Ranked variants of a minibinder against chemotaxis protein CheW

The target was the chemotaxis protein CheW from Gammaproteobacteria.

Target sequence: MNAITAPHNSEALDDSVQHLSFRVRQARYALPIELVREIIEYGQVTAVPMMPTFIHGVINLRGNVVPVLDLAARFGFELTEPGKRTCIVIIELELDGNGQAQRIGLVVDAVDAVLDIDPRDVEQAPPFGTGIRTDFIAGMARDERGFTIILDVRRVLSLDDIRQLSLAQQAV

Starting binder sequence: ESSFRRGLRIQIKKASGKKKERLKKAEKLYDKYANKELTPETAEKIFSDFKKALGLGPDSPVLRIKPKEYVFDSPEVVFNILEFLIVKMD

This is the structural model for those sequences.
């Protein structure tokens, strides 16, 4: 019901923010699409020894080693069982440091859609009931299909996790 | 009206120049395929046609799902996934 020509004032200048939505287990999640560089189907991932279970391993992406994190495992679920809908969502984050960007693969059960999320439709996460840690949640958006959990990607990926993923790039 | 087509119309209104022309081509492609049965072969053709229309080319790595092998939940999901290409065009 959002008007394309919403009134032009400071409150109404907030454009909808585009998100990529996807599923992990039985729930829908989203993250800002500006972070997303590529979506690829799940393929062979090279395991890296002595890593936490959610550090799934690495892939070779056109000659670059990209660490891969299993979101289900990161959320405390069992590792993803890859199927015909399983994808790796390639995101890019700036590491703490001098503007160096890092590509990270996120294993998801399926990619769903691009959502235009109006900030006025974003609600705070409840303290219970989402099934994942509340500090991973930037907010929740509601539509006709129910709630989508908007992830705070940097909290899902801590500095230590990013460093572990960077080290995994070298262990292949 | 599908979520994809409404989203596309919004993007067309925001766009100018070459981007707007490419989005209008994508709109025509949606209209061409919206009434067709979605098979693995048709899904493959839709992906190829949309990439060409959006100026991404066959060597663009932005979306690497093999439509003949990927199991879509519904025909609508094909277009929902293709919306990612629209967001990432040039």
């Amino acid at each position: 019901m959002n008007a394309i020509t919403a009134p032009h004032n400071s409150e109404a200048l907030d454009d909808s923010v585009q998100h990529l939505s996807f599923r992990v287990r039985q729930a829908r999640y989203a993250l800002p699409i500006e972070l997303v560089r590529e979506i690829i189907e799940y393929g062979q991932v090279t395991a890296v020894p002595m890593m936490p279970t959610f550090i799934h391993g690495v892939i070779n992406l056109r000659g670059n080693v990209v660490p891969v994190l299993d979101l289900a495992a990161r959320f405390g679920f069992e590792l993803t069982e890859p199927g015909k809908r399983t994808c790796i969502v390639i995101i890019e984050l700036e590491l703490d440091g001098n503007g160096q960007a890092q590509r990270i693969g996120l294993v998801v059960d399926a990619v769903d859609a691009v959502l235009d999320i109006d900030p006025r439709d974003v609600e705070q996460a409840p303290p219970f009931g989402t099934g994942i840690r509340t500090d991973f949640i930037a907010g929740m958006a509601r539509d006709e299909r129910g709630f989508t959990i908007i992830l705070d990607v940097r909290r899902v990926l801590s500095l230590d996790d990013i460093r572990q993923l960077s080290l995994a790039q070298q262990a292949v | 009206e599908s979520s994809f087509r409404r989203g596309l119309r919004i993007q067309i209104k925001k766009a100018s120049g070459k981007k707007k022309e490419r989005l209008k081509k994508a709109e025509k492609l949606y209209d061409k395929y919206a009434n067709k049965e979605l098979t693995p072969e048709t899904a493959e053709k839709i992906f190829s046609d949309f990439k060409k229309a959006l100026g991404l080319g066959p060597d663009s790595p932005v979306l690497r799902i093999k439509p003949k092998e990927y199991v879509f939940d519904s025909p609508e999901v094909v277009f929902n996934i293709l919306e990612f290409l629209i967001v990432k065009m040039d």

Nothing was measured in the laboratory; all structures and outcomes were computational predictions.

Round 1. Per the model, N80Y probably impaired recognition of the target severely. In the starting design, Asn80 on binder helix 4 rested against target Ala113. The variant could not be placed reliably on CheW, so its contacts were unknown, but an aromatic ring may have been too bulky for this spot. The starting design remained the running best.

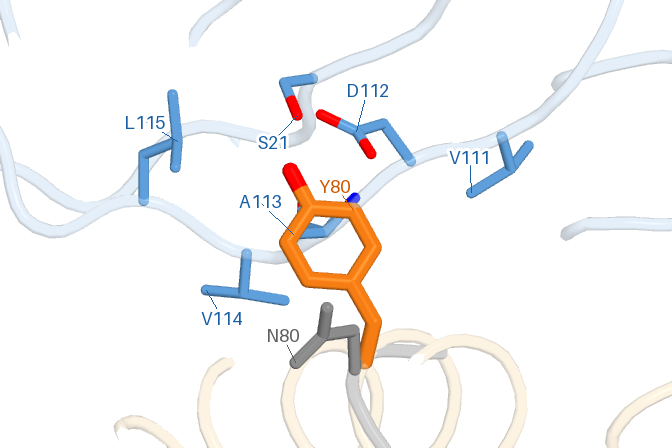
N80Y laid onto the earlier design's pose, with the old side chain in gray, the new one in orange and target residues, including Asp112, Ala113 and Val114, in blue. These views use one predicted model apiece and draw its polar contacts as dashes; some don't hold up in repeat predictions, and the text doesn't count them.

Round 2. The computed reading of Y70G was a large loss in affinity. Tyr70, in a binder loop, had lain against target Arg85 and Cys87 and hydrogen-bonded to the Arg85 backbone. With glycine, no dependable binding mode emerged, which suggested that the starting design relied on the tyrosine to hold this loop against the target. The mutation was dropped.

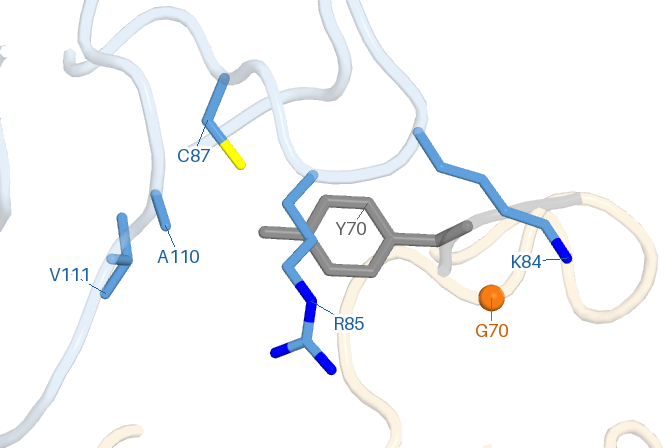
Y70G near target Lys84, Arg85, Cys87 and Val111.

Round 3. K66R+F84L underperformed the running best in the prediction. Binder loop residue Lys66 had engaged target Glu41 through packing, a backbone hydrogen bond and a salt bridge, while Phe84 on helix 4 had covered target Ile33, Val36, Glu38 and Ile39. The variant's position on the target was uncertain. Arginine preserved the charge, whereas leucine offered less surface to a largely hydrophobic patch, but the two effects could not be separated. Neither mutation was kept.

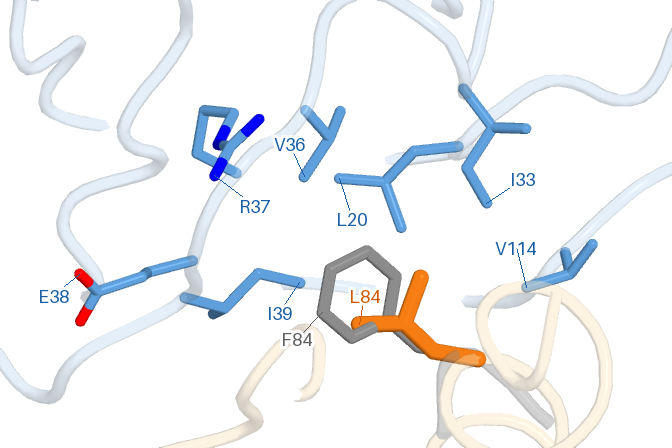
F84L among target Ile33, Val36, Glu38 and Ile39.

Round 4. N80R was predicted to weaken binding greatly and was rejected. It replaced the compact amide beside target Ala113 with a long, positively charged side chain, and no trustworthy complex resulted. Since tyrosine had also fared badly despite very different chemistry, size was a plausible common cause.

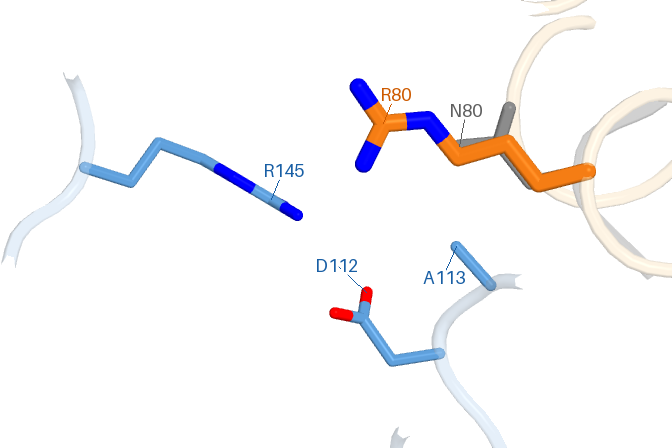
N80R laid onto the earlier design's pose, beside target Asp112, Ala113 and Arg145.

Round 5. For the binder carrying L63Y, modelled association with the target was disfavored relative to the running best. Leu63 had packed against target Ile39, and its loop neighbors Val62 and Arg64 had formed backbone hydrogen bonds with the same target strand. The variant had no well-defined placement; a larger ring with a polar tip may have fitted poorly beside that backbone pairing. Leu63 was retained.

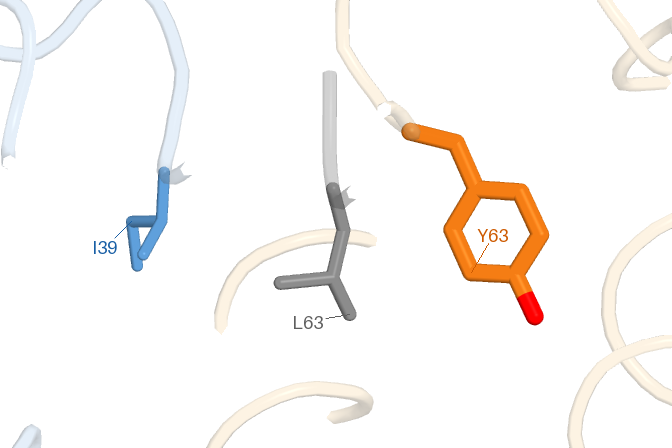
L63Y next to target Ile39.

Round 6. According to the model, K66Y+V71D probably caused a severe loss of target recognition. In the binder loop, Lys66 had paired with target Glu41 and Val71 had leaned on target Lys84. Tyrosine removed the positive charge from the first site, and aspartate replaced a nonpolar surface at the second. The new contacts could not be established, and either mutation or both could have been responsible. The pair was discarded.

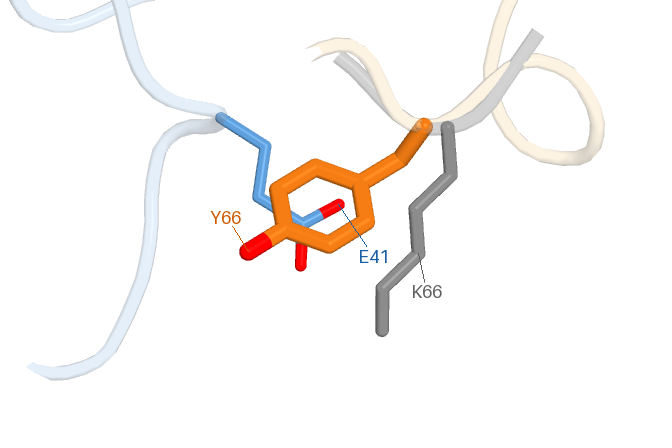
K66Y next to target Glu41.

Round 7. K88F read as a large drop in predicted affinity. Lys88 on binder helix 4 had donated hydrogen bonds to the backbone of target Ile33 and Val36, although it lay near the like-charged target Arg37. A phenylalanine side chain could not make those bonds, and the variant found no convincing position on CheW. The hydrogen bonds may therefore have mattered more than any relief from repulsion. The starting design still stood.

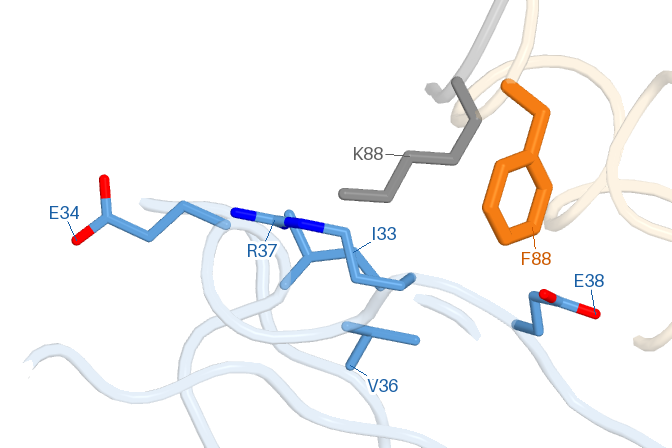
K88F near target Ile33, Val36 and Arg37.

Round 8. V77E outperformed the running best by a wide computed margin. Val77 on binder helix 4 had only grazed target Val111, whereas Glu77 formed a salt bridge with target Arg85, already the partner of binder Asp73. Elsewhere, binder Pro61 lost its contact with target Arg62, and binder Tyr70 lost its hydrogen bond to the Arg85 backbone. A charge pair at a little-used position apparently outweighed these losses. The V77E variant became the running best.

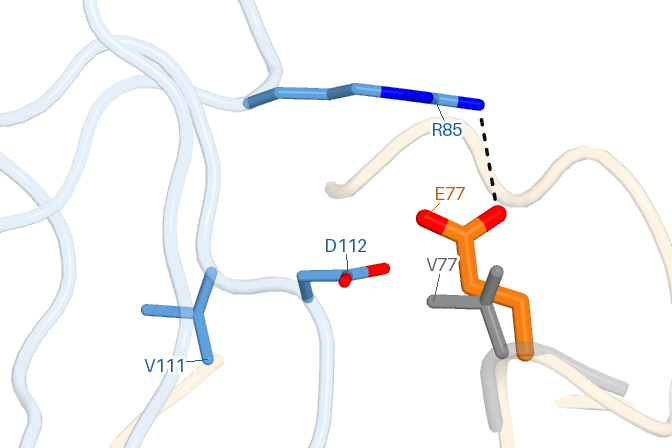
V77E with target Arg85, Val111 and Asp112.

Round 9. L63M weakened predicted binding. Binder Leu63 had sat against target Ile39, but methionine made only glancing contact with it. Together with the tyrosine result, this suggested that the branched shape of leucine mattered and that hydrophobicity alone was insufficient. The mutation was not carried forward.

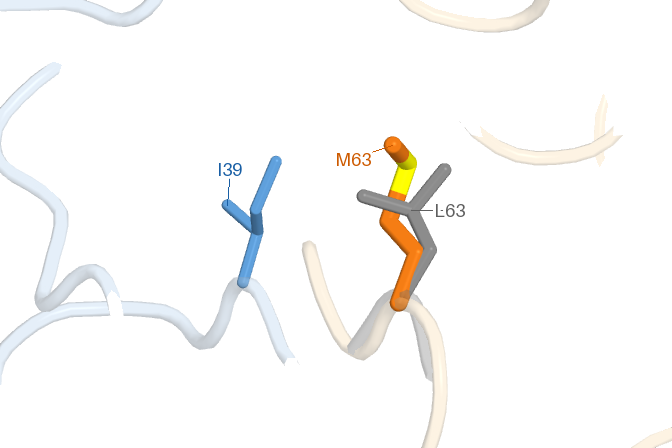
L63M next to target Ile39.

Round 10. For the binder carrying Y70G, this time alongside Glu77, predicted association was favored over the running best. Tyr70 had contacted target Arg85 and Cys87 and hydrogen-bonded to the backbone of target Val111; Gly70 merely brushed target Lys84 and Arg85. Binder Ile81 gained packing against Val111. At target Glu41, the salt bridge from binder Lys66 disappeared, but so did the close approach of the like-charged binder Glu69. One interpretation of the contrast with round 2 was that, once Glu77 helped hold Arg85, the ring became dispensable and a more flexible loop could settle differently. Y70G joined V77E in the running best.

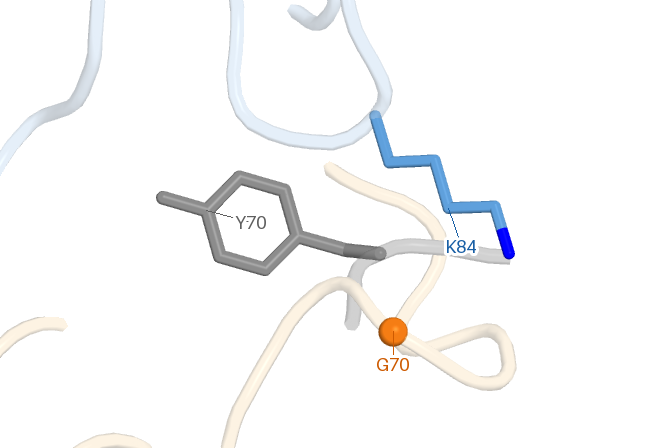
Y70G near target Lys84, with the old binder laid onto the new pose.

Round 11. Per the model, F84I probably impaired recognition of the target. Isoleucine kept the contacts of binder Phe84 with target Ile33 and Ile39 but lost those with Val36 and Glu38. The binder loop also adjusted: Arg64 gained contact with target Glu38, and Ile65 exchanged target Cys87 for Ile40 and Glu41. The smaller, branched side chain seemed unable to span the patch covered by the ring, and Phe84 stayed.

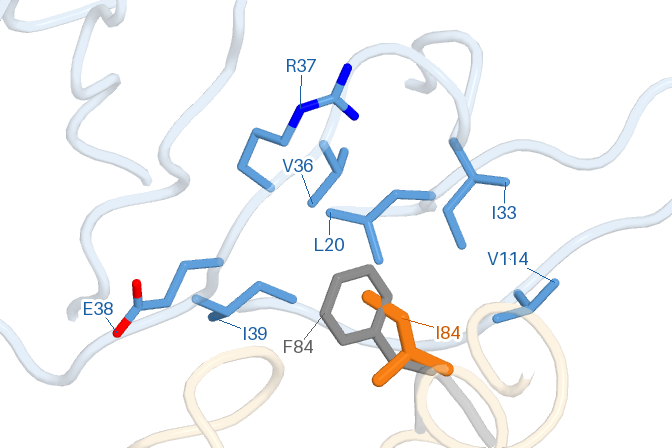
F84I among target Ile33, Val36, Glu38 and Ile39.

Round 12. The prediction for L63V+F84K pointed to a large loss in affinity. Binder Leu63 and Phe84 had both pressed against target Ile39, and no reliable complex was obtained after their replacement. Shortening the first and placing a charge in the mostly nonpolar site of the second could each have been costly, though neither mutation was tested alone. Both were set aside.

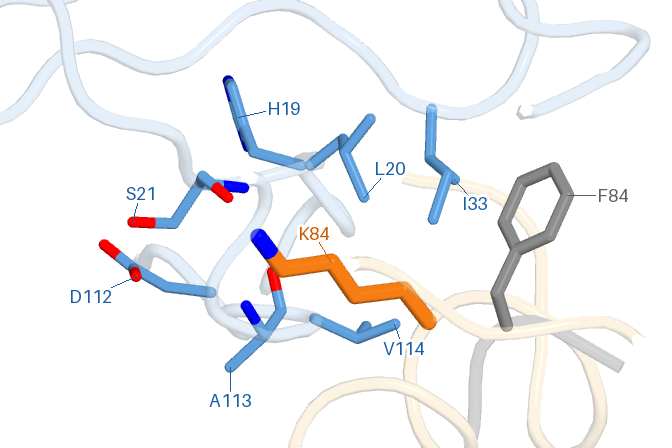
F84K laid onto the earlier design's pose, near target Leu20, Ile33 and Val114.

Round 13. N80K fell short of the running best in the prediction. Like asparagine, Lys80 touched target Ala113, but binder Asp73 and Glu77 lost their salt bridges to target Arg85, and binder Phe84 lost contact with target Glu38. A new salt bridge from binder Lys68 to target Glu41 and a backbone hydrogen bond from binder Glu69 to target Lys84 evidently did not compensate. The longer side chain may have shifted the interface, consistent with the other large replacements here. Asn80 was kept.

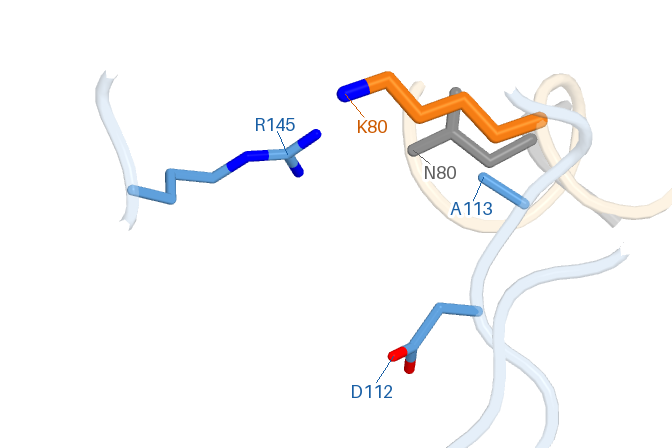
N80K beside target Asp112, Ala113 and Arg145.

Round 14. I10R+Q11Y was predicted to improve binding. On binder helix 1, Ile10 had made no consistent target contact and Gln11 had scarcely reached target Gln18. Arg10 formed a salt bridge with target Asp116, Tyr11 hydrogen-bonded to Gln18, and the unchanged binder Lys14 gained a salt bridge with target Asp14. The gain plausibly came from extending the interface onto this polar, acidic surface, although the share of each mutation was unresolved. Both entered the running best.

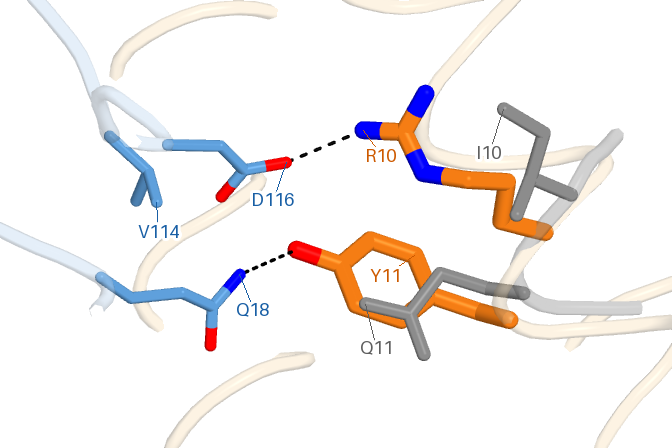
I10R+Q11Y with target Gln18, Val114 and Asp116.

Round 15. For the binder carrying F84W, computed association was strongly disfavored relative to the running best. Trp84 still met target Ile33, Val36 and Ile39 but touched Arg37 in place of Glu38, and binder Asp73 lost its salt bridge with target Arg85. The larger ring may have displaced helix 4, though these modest contact changes did not fully explain so large a decline. The mutation was rejected.

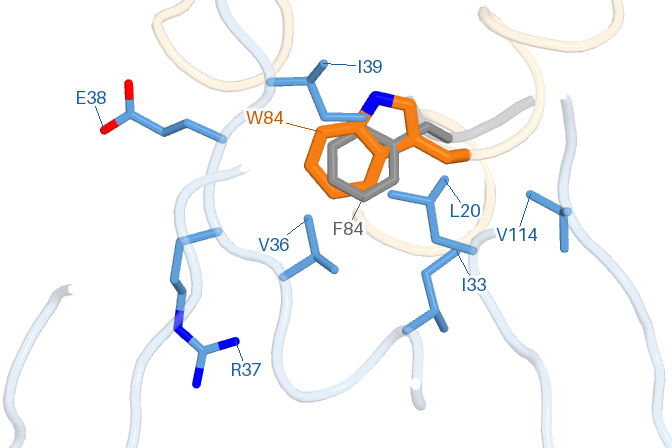
F84W among target Ile33, Val36, Arg37, Glu38 and Ile39.

The best design overall carried I10R+Q11Y+Y70G+V77E. It ranked far above the starting design, and its interface was predicted with confidence.

Final binder sequence: ESSFRRGLRRYIKKASGKKKERLKKAEKLYDKYANKELTPETAEKIFSDFKKALGLGPDSPVLRIKPKEGVFDSPEEVFNILEFLIVKMD

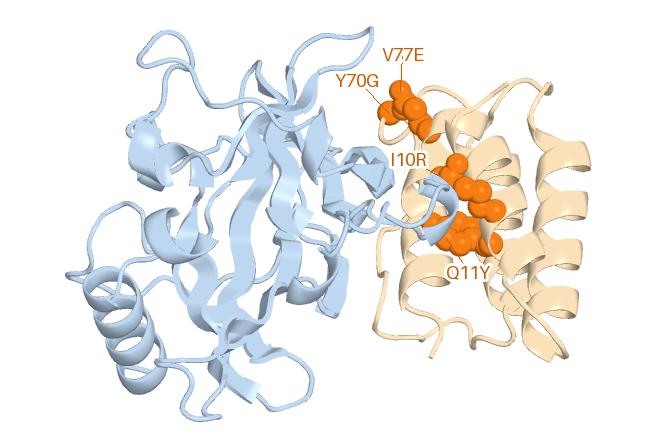
The whole final complex, with the target in pale blue, the binder in pale orange and the side chains that differ from the start as orange spheres.

The predictions favored a binder whose loop paired backbone to backbone, through Val62 and Arg64, with the target strand bearing Ile39 and Glu41, and whose helix 4 covered the adjoining hydrophobic surface. Within this core, they preferred leucine at binder position 63 against target Ile39, phenylalanine at 84 across target Ile33, Val36, Glu38 and Ile39, a compact asparagine at 80 beside target Ala113, and a hydrogen-bond-donating lysine at 88 for the target backbone.

Around the core, they favored complementary polar groups: acidic side chains at binder positions 73 and 77 for target Arg85, and Arg10 with Tyr11 facing target Asp116 and Gln18. Glycine at 70 was preferred only with Glu77 present. The changes to avoid, by the same predictions, were larger side chains at 80, smaller aliphatic or larger aromatic ones at 84, methionine or tyrosine at 63, and phenylalanine at 88.